# Fitting a nanobody to a bacterial methyltransferase

The target is a protein from Lactobacillales, annotated as a putative uroporphyrin-III C-methyltransferase; the sequence used here may be one domain of it.

Target sequence: MTKIKLVRIYEHEQPAGYRILVDRLWPRGKSKKDANLDEWVKEIGPSTELRKWFNHDDTKYPEFRQKYIAELEHNPVTVSFVTRVKDELAKQDVLFLYGAKNKEHNQAVVLKEYVEQRL

The binder is a 118-residue nanobody, starting from: QVQLQESGGGLVQAGGSLRLSCAASGSTFNIVVMGWYRQAPGKEREFVAAIFSSGNTDYADSVKGRFTISRDNAKNTVYLQMNSLKPEDTAVYYCAVVVYVTGPKAYWGQGTQVTVSS

Structure prediction before any mutation:
Amino acid sequence: MTKIKLVRIYEHEQPAGYRILVDRLWPRGKSKKDANLDEWVKEIGPSTELRKWFNHDDTKYPEFRQKYIAELEHNPVTVSFVTRVKDELAKQDVLFLYGAKNKEHNQAVVLKEYVEQRL
Amino acid sequence: QVQLQESGGGLVQAGGSLRLSCAASGSTFNIVVMGWYRQAPGKEREFVAAIFSSGNTDYADSVKGRFTISRDNAKNTVYLQMNSLKPEDTAVYYCAVVVYVTGPKAYWGQGTQVTVSS
Repeated sequence: MTKIKLVRIYEHEQPAGYRILVDRLWPRGKSKKDANLDEWVKEIGPSTELRKWFNHDDTKYPEFRQKYIAELEHNPVTVSFVTRVKDELAKQDVLFLYGAKNKEHNQAVVLKEYVEQRL
Repeated sequence: QVQLQESGGGLVQAGGSLRLSCAASGSTFNIVVMGWYRQAPGKEREFVAAIFSSGNTDYADSVKGRFTISRDNAKNTVYLQMNSLKPEDTAVYYCAVVVYVTGPKAYWGQGTQVTVSS
């Protein structure tokens, strides 16, 4: 059974699967060759305004989650993204790649939860 | 560059019907989904319906069974048939399309007013 996996793009080992970068900004220090992406869907990432407001402050994570879910619900790209992920899961694992150091409190965690509820 | 033109809005009594149209022009060959959103006064814009290039459709729960989305690929036009209209369907309805070239990008229409009177 295929799964959505969260993978920090800076991890030494990268599992196999369809590689989607879900950050709005390109990860510092990565070349396109080294990233080896299948897609970069920057439009699915949190807005610049929301990212600046959050500023990696873990105490804001519960409110960040609510605000990012609201952005996803109002973003037409979300509809196409969910369908794309569903279609790809019929073939292989899908990797949501992200750059944030905090593996538990980042936007990719929220996005995975959001998409899984709509499969 | 995609331009969207909505039409078909207006005033209708509860229980009535309207058909919205949205014509896309410009660089339209990579449209992967076309859809409708709506915004009632004082509320957030919400999803209504989408139709994908595959022909698959998706609907908000609040409109299932009453609204039907369809498209005419030759005209690059999406339609929303709205039946059994209720006063709570009153909103500005916005067309949106997602174009996929190197990644997905959304384009929005200017909106058309739908008002459902009791």

The site combines helical target residues (Glu43, Glu73, His74, Val77, Val79, Ser80, Phe81, Thr83 and Arg84) with loop residues (Glu39, Trp40, Val41, Asn75 and Pro76). Numbering runs sequentially along each chain, with no antibody scheme applied.

All structures here are computed, so every effect on binding is a prediction rather than a measurement. Each trial makes one or more replacements in the template, the best binder so far, and is compared with it.

## 1. Ala50Gly

What does Ala50Gly do to predicted affinity? It reduces it sharply.

The binder's Ala50, in CDR2, only grazes the target's Val79, yet with glycine the binder has no reliable placement. So small a contact hardly explains the loss. Glycine may loosen the backbone or leave a gap beneath neighboring side chains.

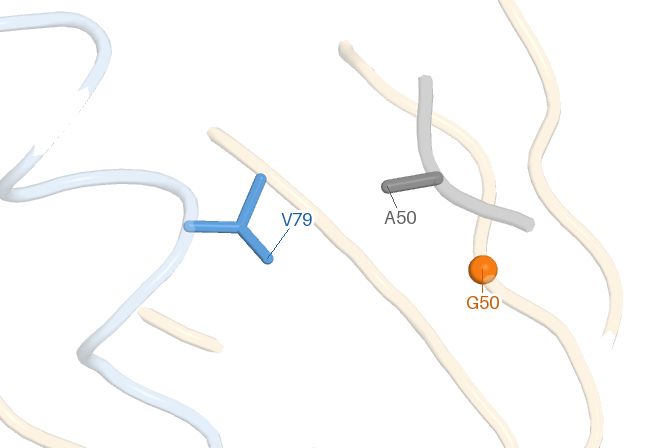
Ala50Gly beside the target's Val79, with the old side chain in gray, the new in orange and target residues in blue. The close-ups each come from a single predicted structure, whose polar contacts are dashed; the text goes by what most predictions agree on, which may be fewer bonds.

## 2. Val33Ala/Phe52Trp

Suppose Val33Ala/Phe52Trp were present. Would the modeled binder be a poorer one? Yes, much poorer.

In the template, Val33 of CDR1 brushes the target's Val79 and Ser80, while Phe52 of CDR2 rests against Val79 and Thr83. Shrinking one side chain and enlarging the other leaves the complex uncertain, and this trial alone cannot divide the blame.

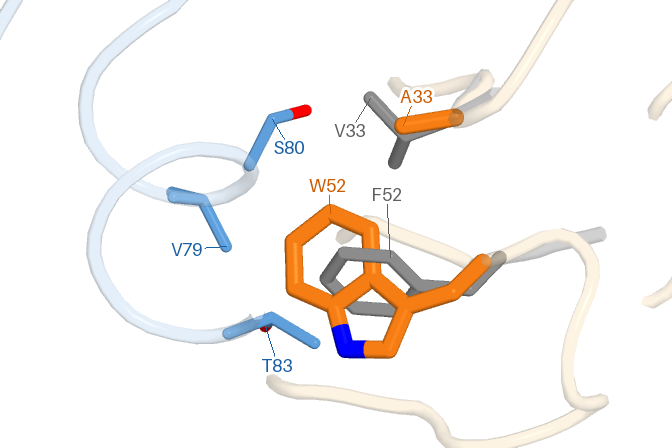
Val33Ala/Phe52Trp with the target's Val79, Ser80 and Thr83.

## 3. Val33Ala

Does Val33Ala by itself help or harm predicted binding? It harms it.

Valine's contact with the target's Val79 and Ser80 is light, but alanine leaves the model without a dependable binding arrangement. Position 33 may need more reach than a methyl group offers. The loss is smaller than in trial 2, suggesting that Trp52 does additional damage there.

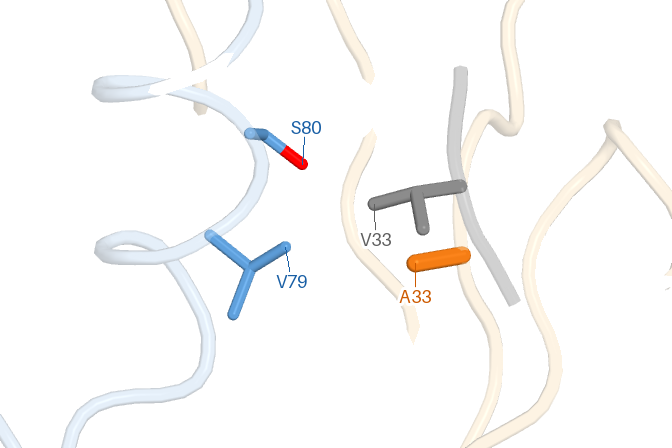
Val33Ala near the target's Val79 and Ser80.

## 4. Val98Ile

Say we engineer Val98Ile into the binder. Gain, loss or no real change? A large predicted loss.

Val98, in CDR3, lies against the target's Pro76. Isoleucine keeps the branched, nonpolar character and adds just one carbon, yet no convincing complex emerges. The likely reading is that this space has little room to spare.

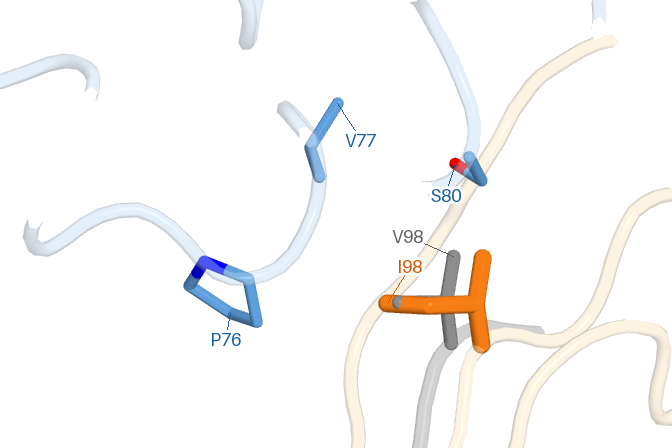
Val98Ile with the target's Pro76, Val77 and Ser80.

## 5. Phe52Ser

How does Phe52Ser look for binding? Poor: predicted binding deteriorates.

The binder's phenylalanine covers the target's Val79 and Thr83, whereas serine only skims Thr83. The binder's Val33 now settles against Ser80 and its Ala50 against Val79, but these contacts apparently cannot replace a substantial hydrophobic side chain.

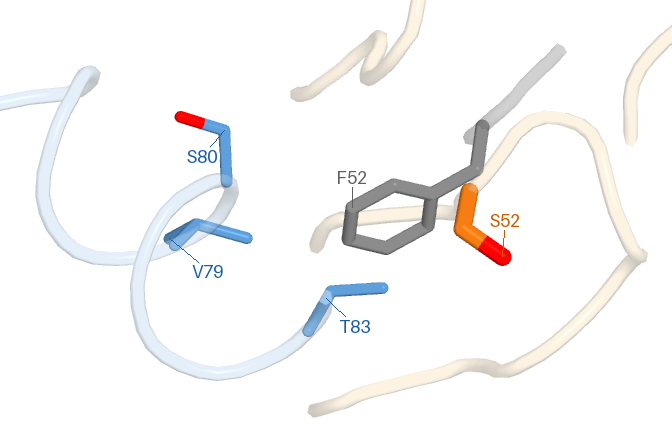
Phe52Ser facing the target's Val79, Ser80 and Thr83.

## 6. Tyr100Trp

Is the Tyr100Trp variant predicted to bind less or more tightly than the template? More tightly.

Tyr100, in CDR3, hydrogen-bonds to the target's Glu39. Tryptophan keeps that bond and also lies against Glu39, Val41, Ser80, Phe81 and Arg84, bridging the loop and helix. Its indole combines a hydrogen-bond donor with a broad nonpolar face, which probably explains the gain. The binder's Val33 also closes onto Val79. Trp100 enters the template.

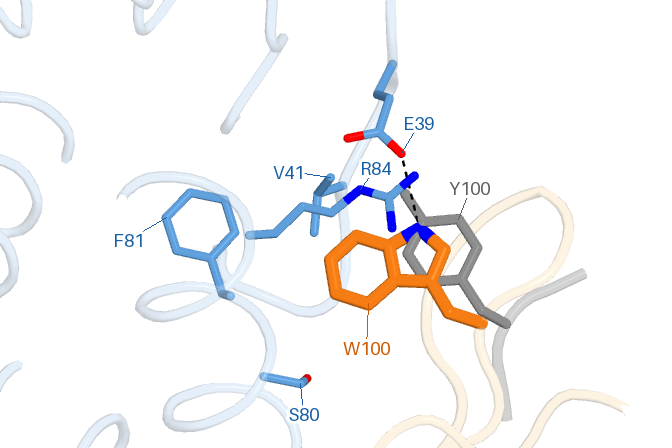
Tyr100Trp among the target's Glu39, Val41, Ser80, Phe81 and Arg84.

## 7. Val33Asn

What happens to predicted affinity with Val33Asn? It falls.

The binder gives up valine's nonpolar contact with the target's Val79 and gains a hydrogen bond from asparagine to Ser80. Polar groups must shed water to enter an interface, and in these surroundings the new bond seemingly does not cover the cost.

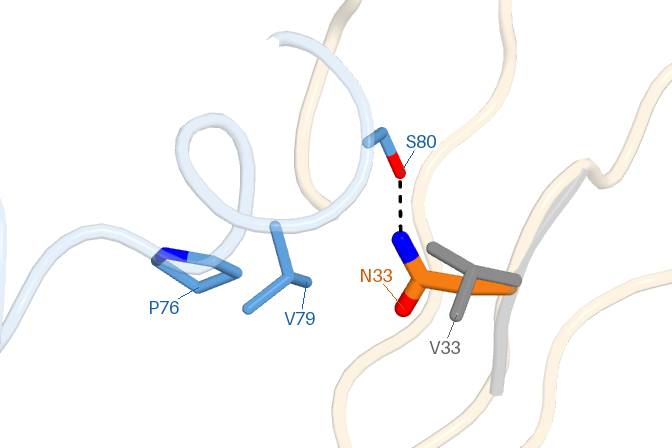
Val33Asn with the target's Pro76, Val79 and Ser80.

## 8. Val99Glu

Would Val99Glu make this a poorer binder? No, it is predicted to be about as good as before.

Although position 99 lies in CDR3, neither valine nor glutamate makes lasting contact with the target. That probably explains why a new charge is tolerated. With nothing gained, the template keeps valine.

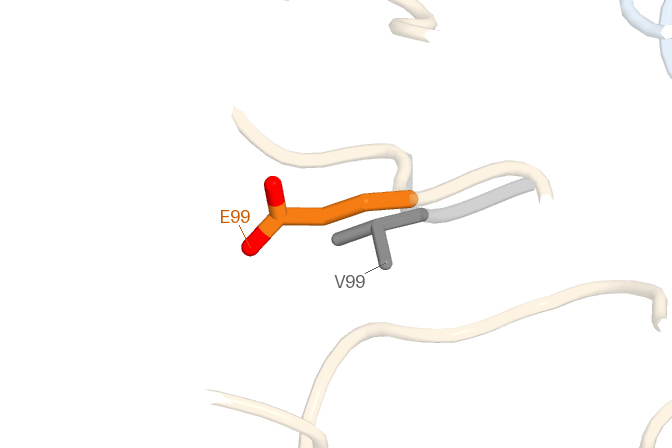
Val99Glu, with no target residue close enough to be drawn.

## 9. Val33Asn/Phe52Leu

Is Val33Asn/Phe52Leu a help or a hindrance? In the model, it helps.

The binder's Asn33 now hydrogen-bonds to both the target's Ser80 and the backbone of Pro76, while Leu52 preserves the contacts with Val79 and Thr83. The binder's Val98 gains contact with Val77. At the target's His74, a backbone hydrogen bond involving the binder's Phe47 replaces the Glu44 contact and the Arg45 backbone bond.

Asn33 alone loses ground in trial 7, so the smaller leucine may let it settle into a better position. Leu52 is not tested alone. Both replacements are carried forward.

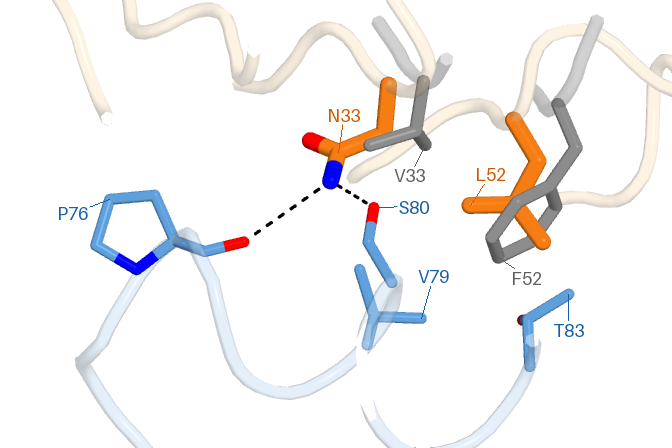
Val33Asn/Phe52Leu against the target's Pro76, Val79, Ser80 and Thr83.

## 10. Val98Asp

If we introduce Val98Asp, do we gain or lose? Predicted binding loses heavily.

The binder's Val98 now touches both Pro76 and Val77 of the target. With aspartate, the model cannot place the binder with any certainty. These nonpolar neighbors offer a carboxylate no compensating charge, so burying it is probably expensive.

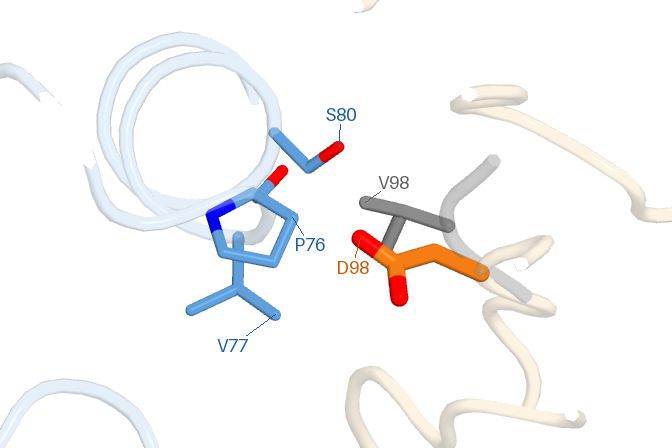
Val98Asp near the target's Pro76, Val77 and Ser80.

## 11. Asn33Pro

What is the outlook for Asn33Pro? Very poor, with predicted binding far weaker.

Proline touches the target's Ser80 but cannot make asparagine's hydrogen bonds to that residue and the Pro76 backbone. The interface also shifts. The binder's Phe47 trades its His74 bond for contact with Val79, Leu52 leaves Val79, and Ala96 leaves Pro76. The binder's Val98 and Trp100 both reach Ser80, the latter by a hydrogen bond, but this apparently falls well short of compensating.

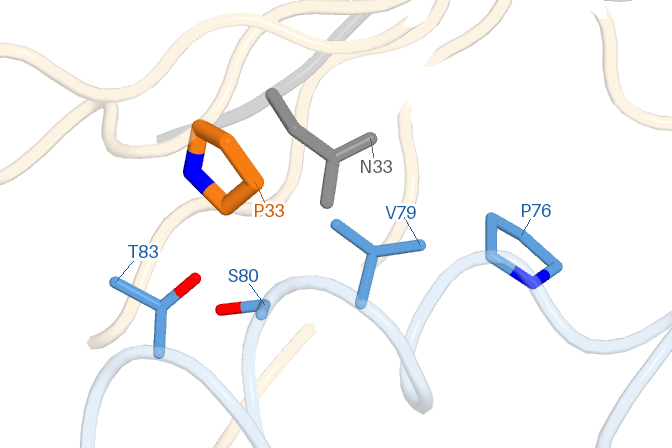
Asn33Pro with the target's Pro76, Val79, Ser80 and Thr83.

## 12. Val98Thr/Thr102Ile

Should Val98Thr/Thr102Ile bind less or more tightly than the template? Far less tightly, the model predicts.

The binder's Thr98 keeps contact with the target's Val77 and hydrogen-bonds to the Pro76 backbone, where valine simply nestles against that residue. CDR3 position 102 only grazes Glu39, before and after. The backbone bond to His74 moves from the binder's Phe47 back to Arg45. Polarity at 98 may be unwelcome, but neither replacement is isolated, and the contacts do not clearly explain so large a loss.

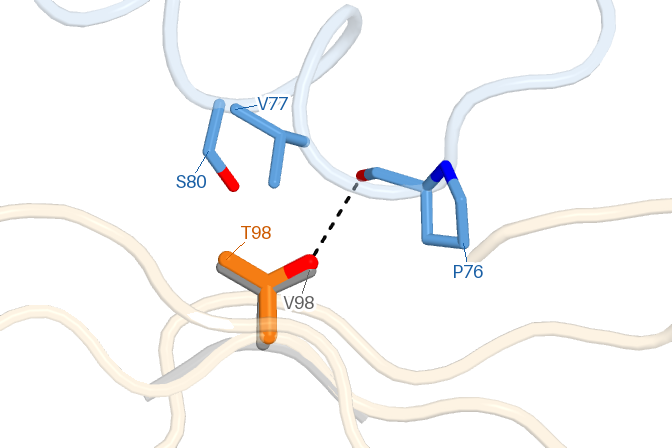
Val98Thr beside the target's Pro76, Val77 and Ser80.

## 13. Asn33Tyr/Ala106Leu

What does Asn33Tyr/Ala106Leu do to computed affinity? It lowers it.

The binder's Tyr33 leans on the target's Pro76 and Val79 but gives up asparagine's hydrogen bonds. In CDR3, Leu106 touches Pro76 just as alanine does. The bond between the binder's Phe47 and the target's His74 disappears too. Lost hydrogen bonds and crowding around Pro76 are both plausible causes, and the pair cannot separate them.

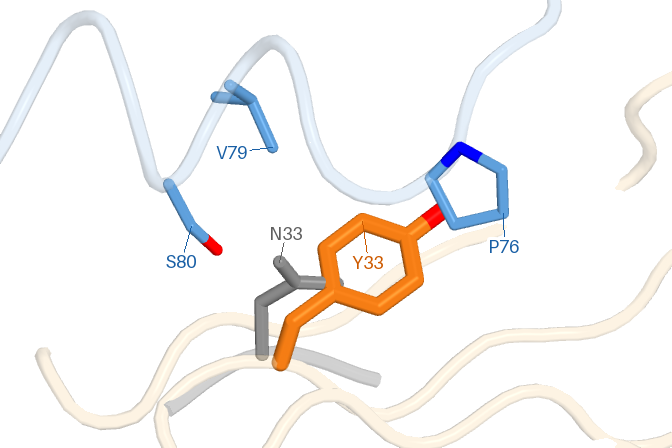
Asn33Tyr with the target's Pro76, Val79 and Ser80.

## 14. Phe29Ser

Suppose the binder carried Phe29Ser. Would it bind more poorly? No, it is predicted to bind better.

Neither phenylalanine nor serine at this CDR1 position makes steady contact with the target, so the contacts do not explain the gain. An indirect effect on the loop's shape is possible. Ser29 joins the template.

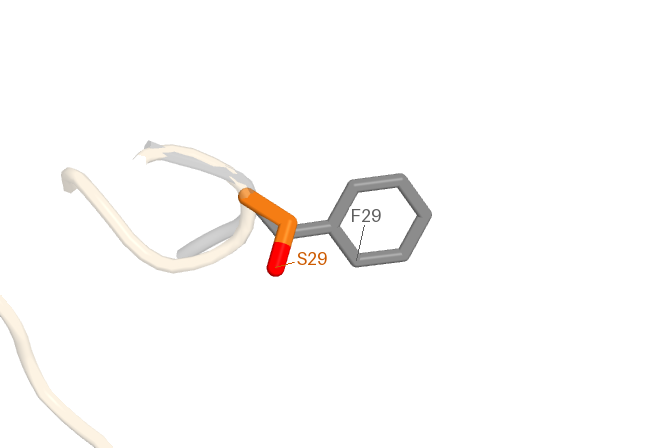
Phe29Ser, with no target residue near enough to show.

## 15. Trp100His/Pro104Gly

Does Trp100His/Pro104Gly help or harm? It greatly harms predicted binding.

In the template, Trp100 bonds to the target's Glu39 and spans the patch from Val41 to Arg84, while Pro104, also in CDR3, sits against Val41 and Val77. The variant has no trustworthy docked position. Histidine offers less surface and glycine removes proline's ring and rigidity, so either or both could be responsible.

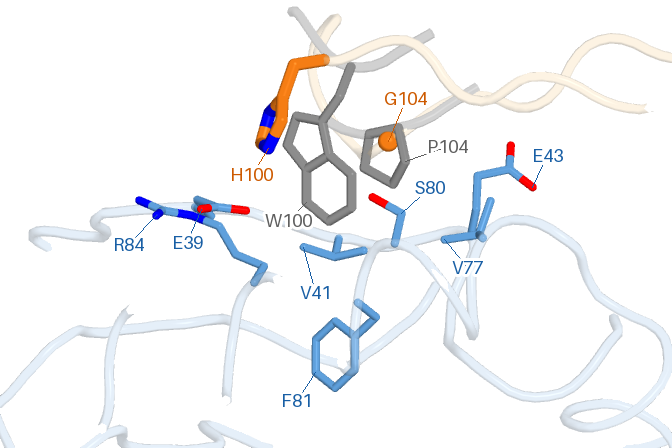
Trp100His/Pro104Gly with the target's Glu39, Val41, Glu43, Val77, Ser80, Phe81 and Arg84.

## 16. Ala96His

Say we build in Ala96His. Gain, loss or no change? A large loss in modeled binding.

Ala96, at the base of CDR3, fits against the target's Pro76, yet the larger histidine hardly reaches it. The binder's Asn33 loses its Pro76 backbone bond and its contact with Val79, and Phe47 loses its bond to His74. This suggests that the ring does not fit and pushes the surfaces out of register.

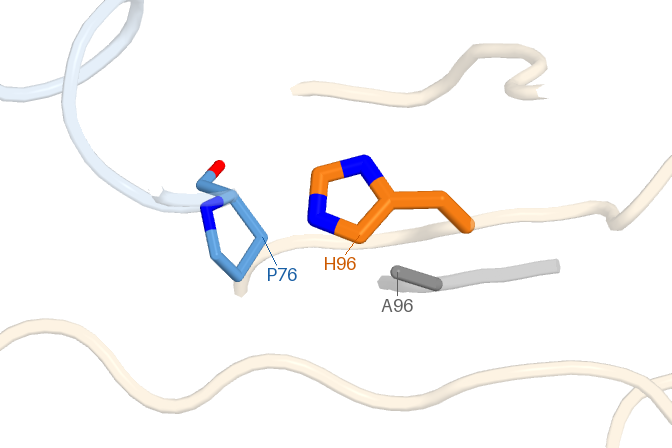
Ala96His next to the target's Pro76.

## 17. Trp100Tyr/Thr102Ser

How does Trp100Tyr/Thr102Ser look? Unfavorable: predicted binding drops steeply.

The binder's Tyr100 keeps the hydrogen bond to the target's Glu39 and touches Ser80 and Arg84, but no longer lies against Glu39, Val41 or Phe81. Ser102 loses threonine's faint contacts with Glu39 and Trp40, and the binder's Asn33 slips off Val79. Trial 6 points to the missing tryptophan as a likely cause, though Ser102 may contribute.

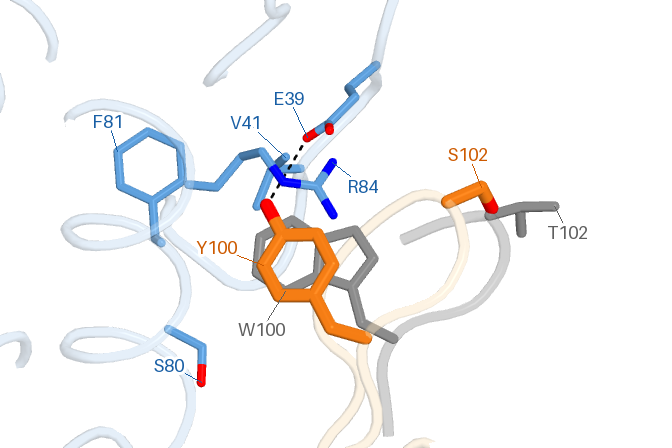
Trp100Tyr/Thr102Ser with the target's Glu39, Val41, Ser80, Phe81 and Arg84.

## 18. Val98Leu/Trp100Asn

Is Val98Leu/Trp100Asn expected to bind less or more tightly than the template? Much less tightly.

The model finds no credible arrangement for this complex. Leucine may crowd the target's Pro76 and Val77, which valine fits against, and asparagine is too small to cover tryptophan's patch between Glu39 and Arg84. Both ideas fit earlier trials, but their shares are unknown.

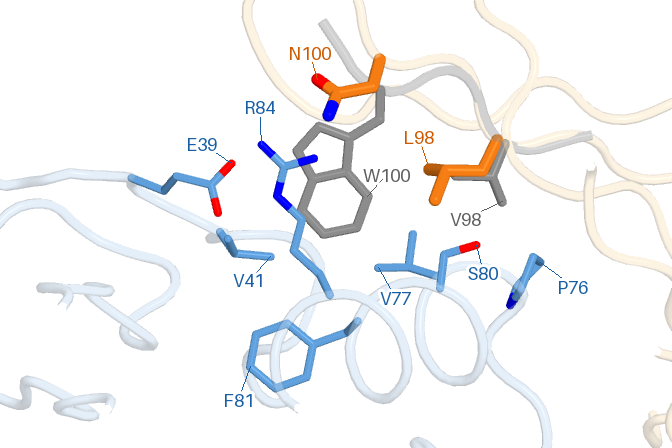
Val98Leu/Trp100Asn laid onto the template's pose, with the target's Glu39, Val41, Pro76, Val77, Ser80, Phe81 and Arg84.

## The resulting design

The best design overall comes from trial 14 and carries Phe29Ser/Val33Asn/Phe52Leu/Tyr100Trp. It is predicted to bind far better than the starting nanobody, and its interface is modeled with confidence.

Final sequence: QVQLQESGGGLVQAGGSLRLSCAASGSTSNIVNMGWYRQAPGKEREFVAAILSSGNTDYADSVKGRFTISRDNAKNTVYLQMNSLKPEDTAVYYCAVVVWVTGPKAYWGQGTQVTVSS

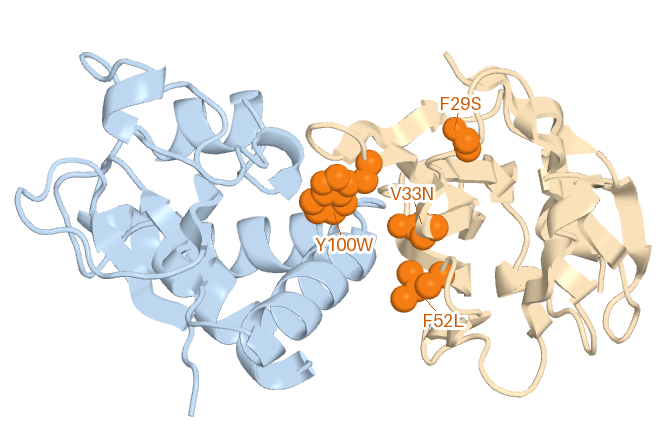
The final complex, with the target in pale blue, the binder in pale orange and the side chains that differ from the start as orange spheres.

## What this target wants

The predictions favor a close fit around the target's Pro76. The binder's Ala96, Val98 and Ala106 surround it together with framework residues Tyr37 and Trp108, while Glu46 and Phe47 meet His74 nearby. Position 96 is best kept small and 98 kept as valine, since every variant with a larger or more polar residue at either fares much worse.

At binder position 100, they favor tryptophan, which bonds to the target's Glu39 while covering Val41, Ser80, Phe81 and Arg84. The binder's Pro104 adds contact with Val41 and Val77.

Along the target's helix, they favor Asn33 and Leu52 as a pair, with asparagine bonding to Ser80 and the Pro76 backbone and leucine giving nonpolar cover to Val79. Away from the interface, Ser29 is preferred for reasons that remain unclear, and position 99 tolerates glutamate.

The predictions argue against glycine at 50, serine at 52, alanine or proline at 33, and smaller side chains at 100. They also warn against adding a polar group just to gain a hydrogen bond, since Asn33 pays off only once Phe52 has become leucine.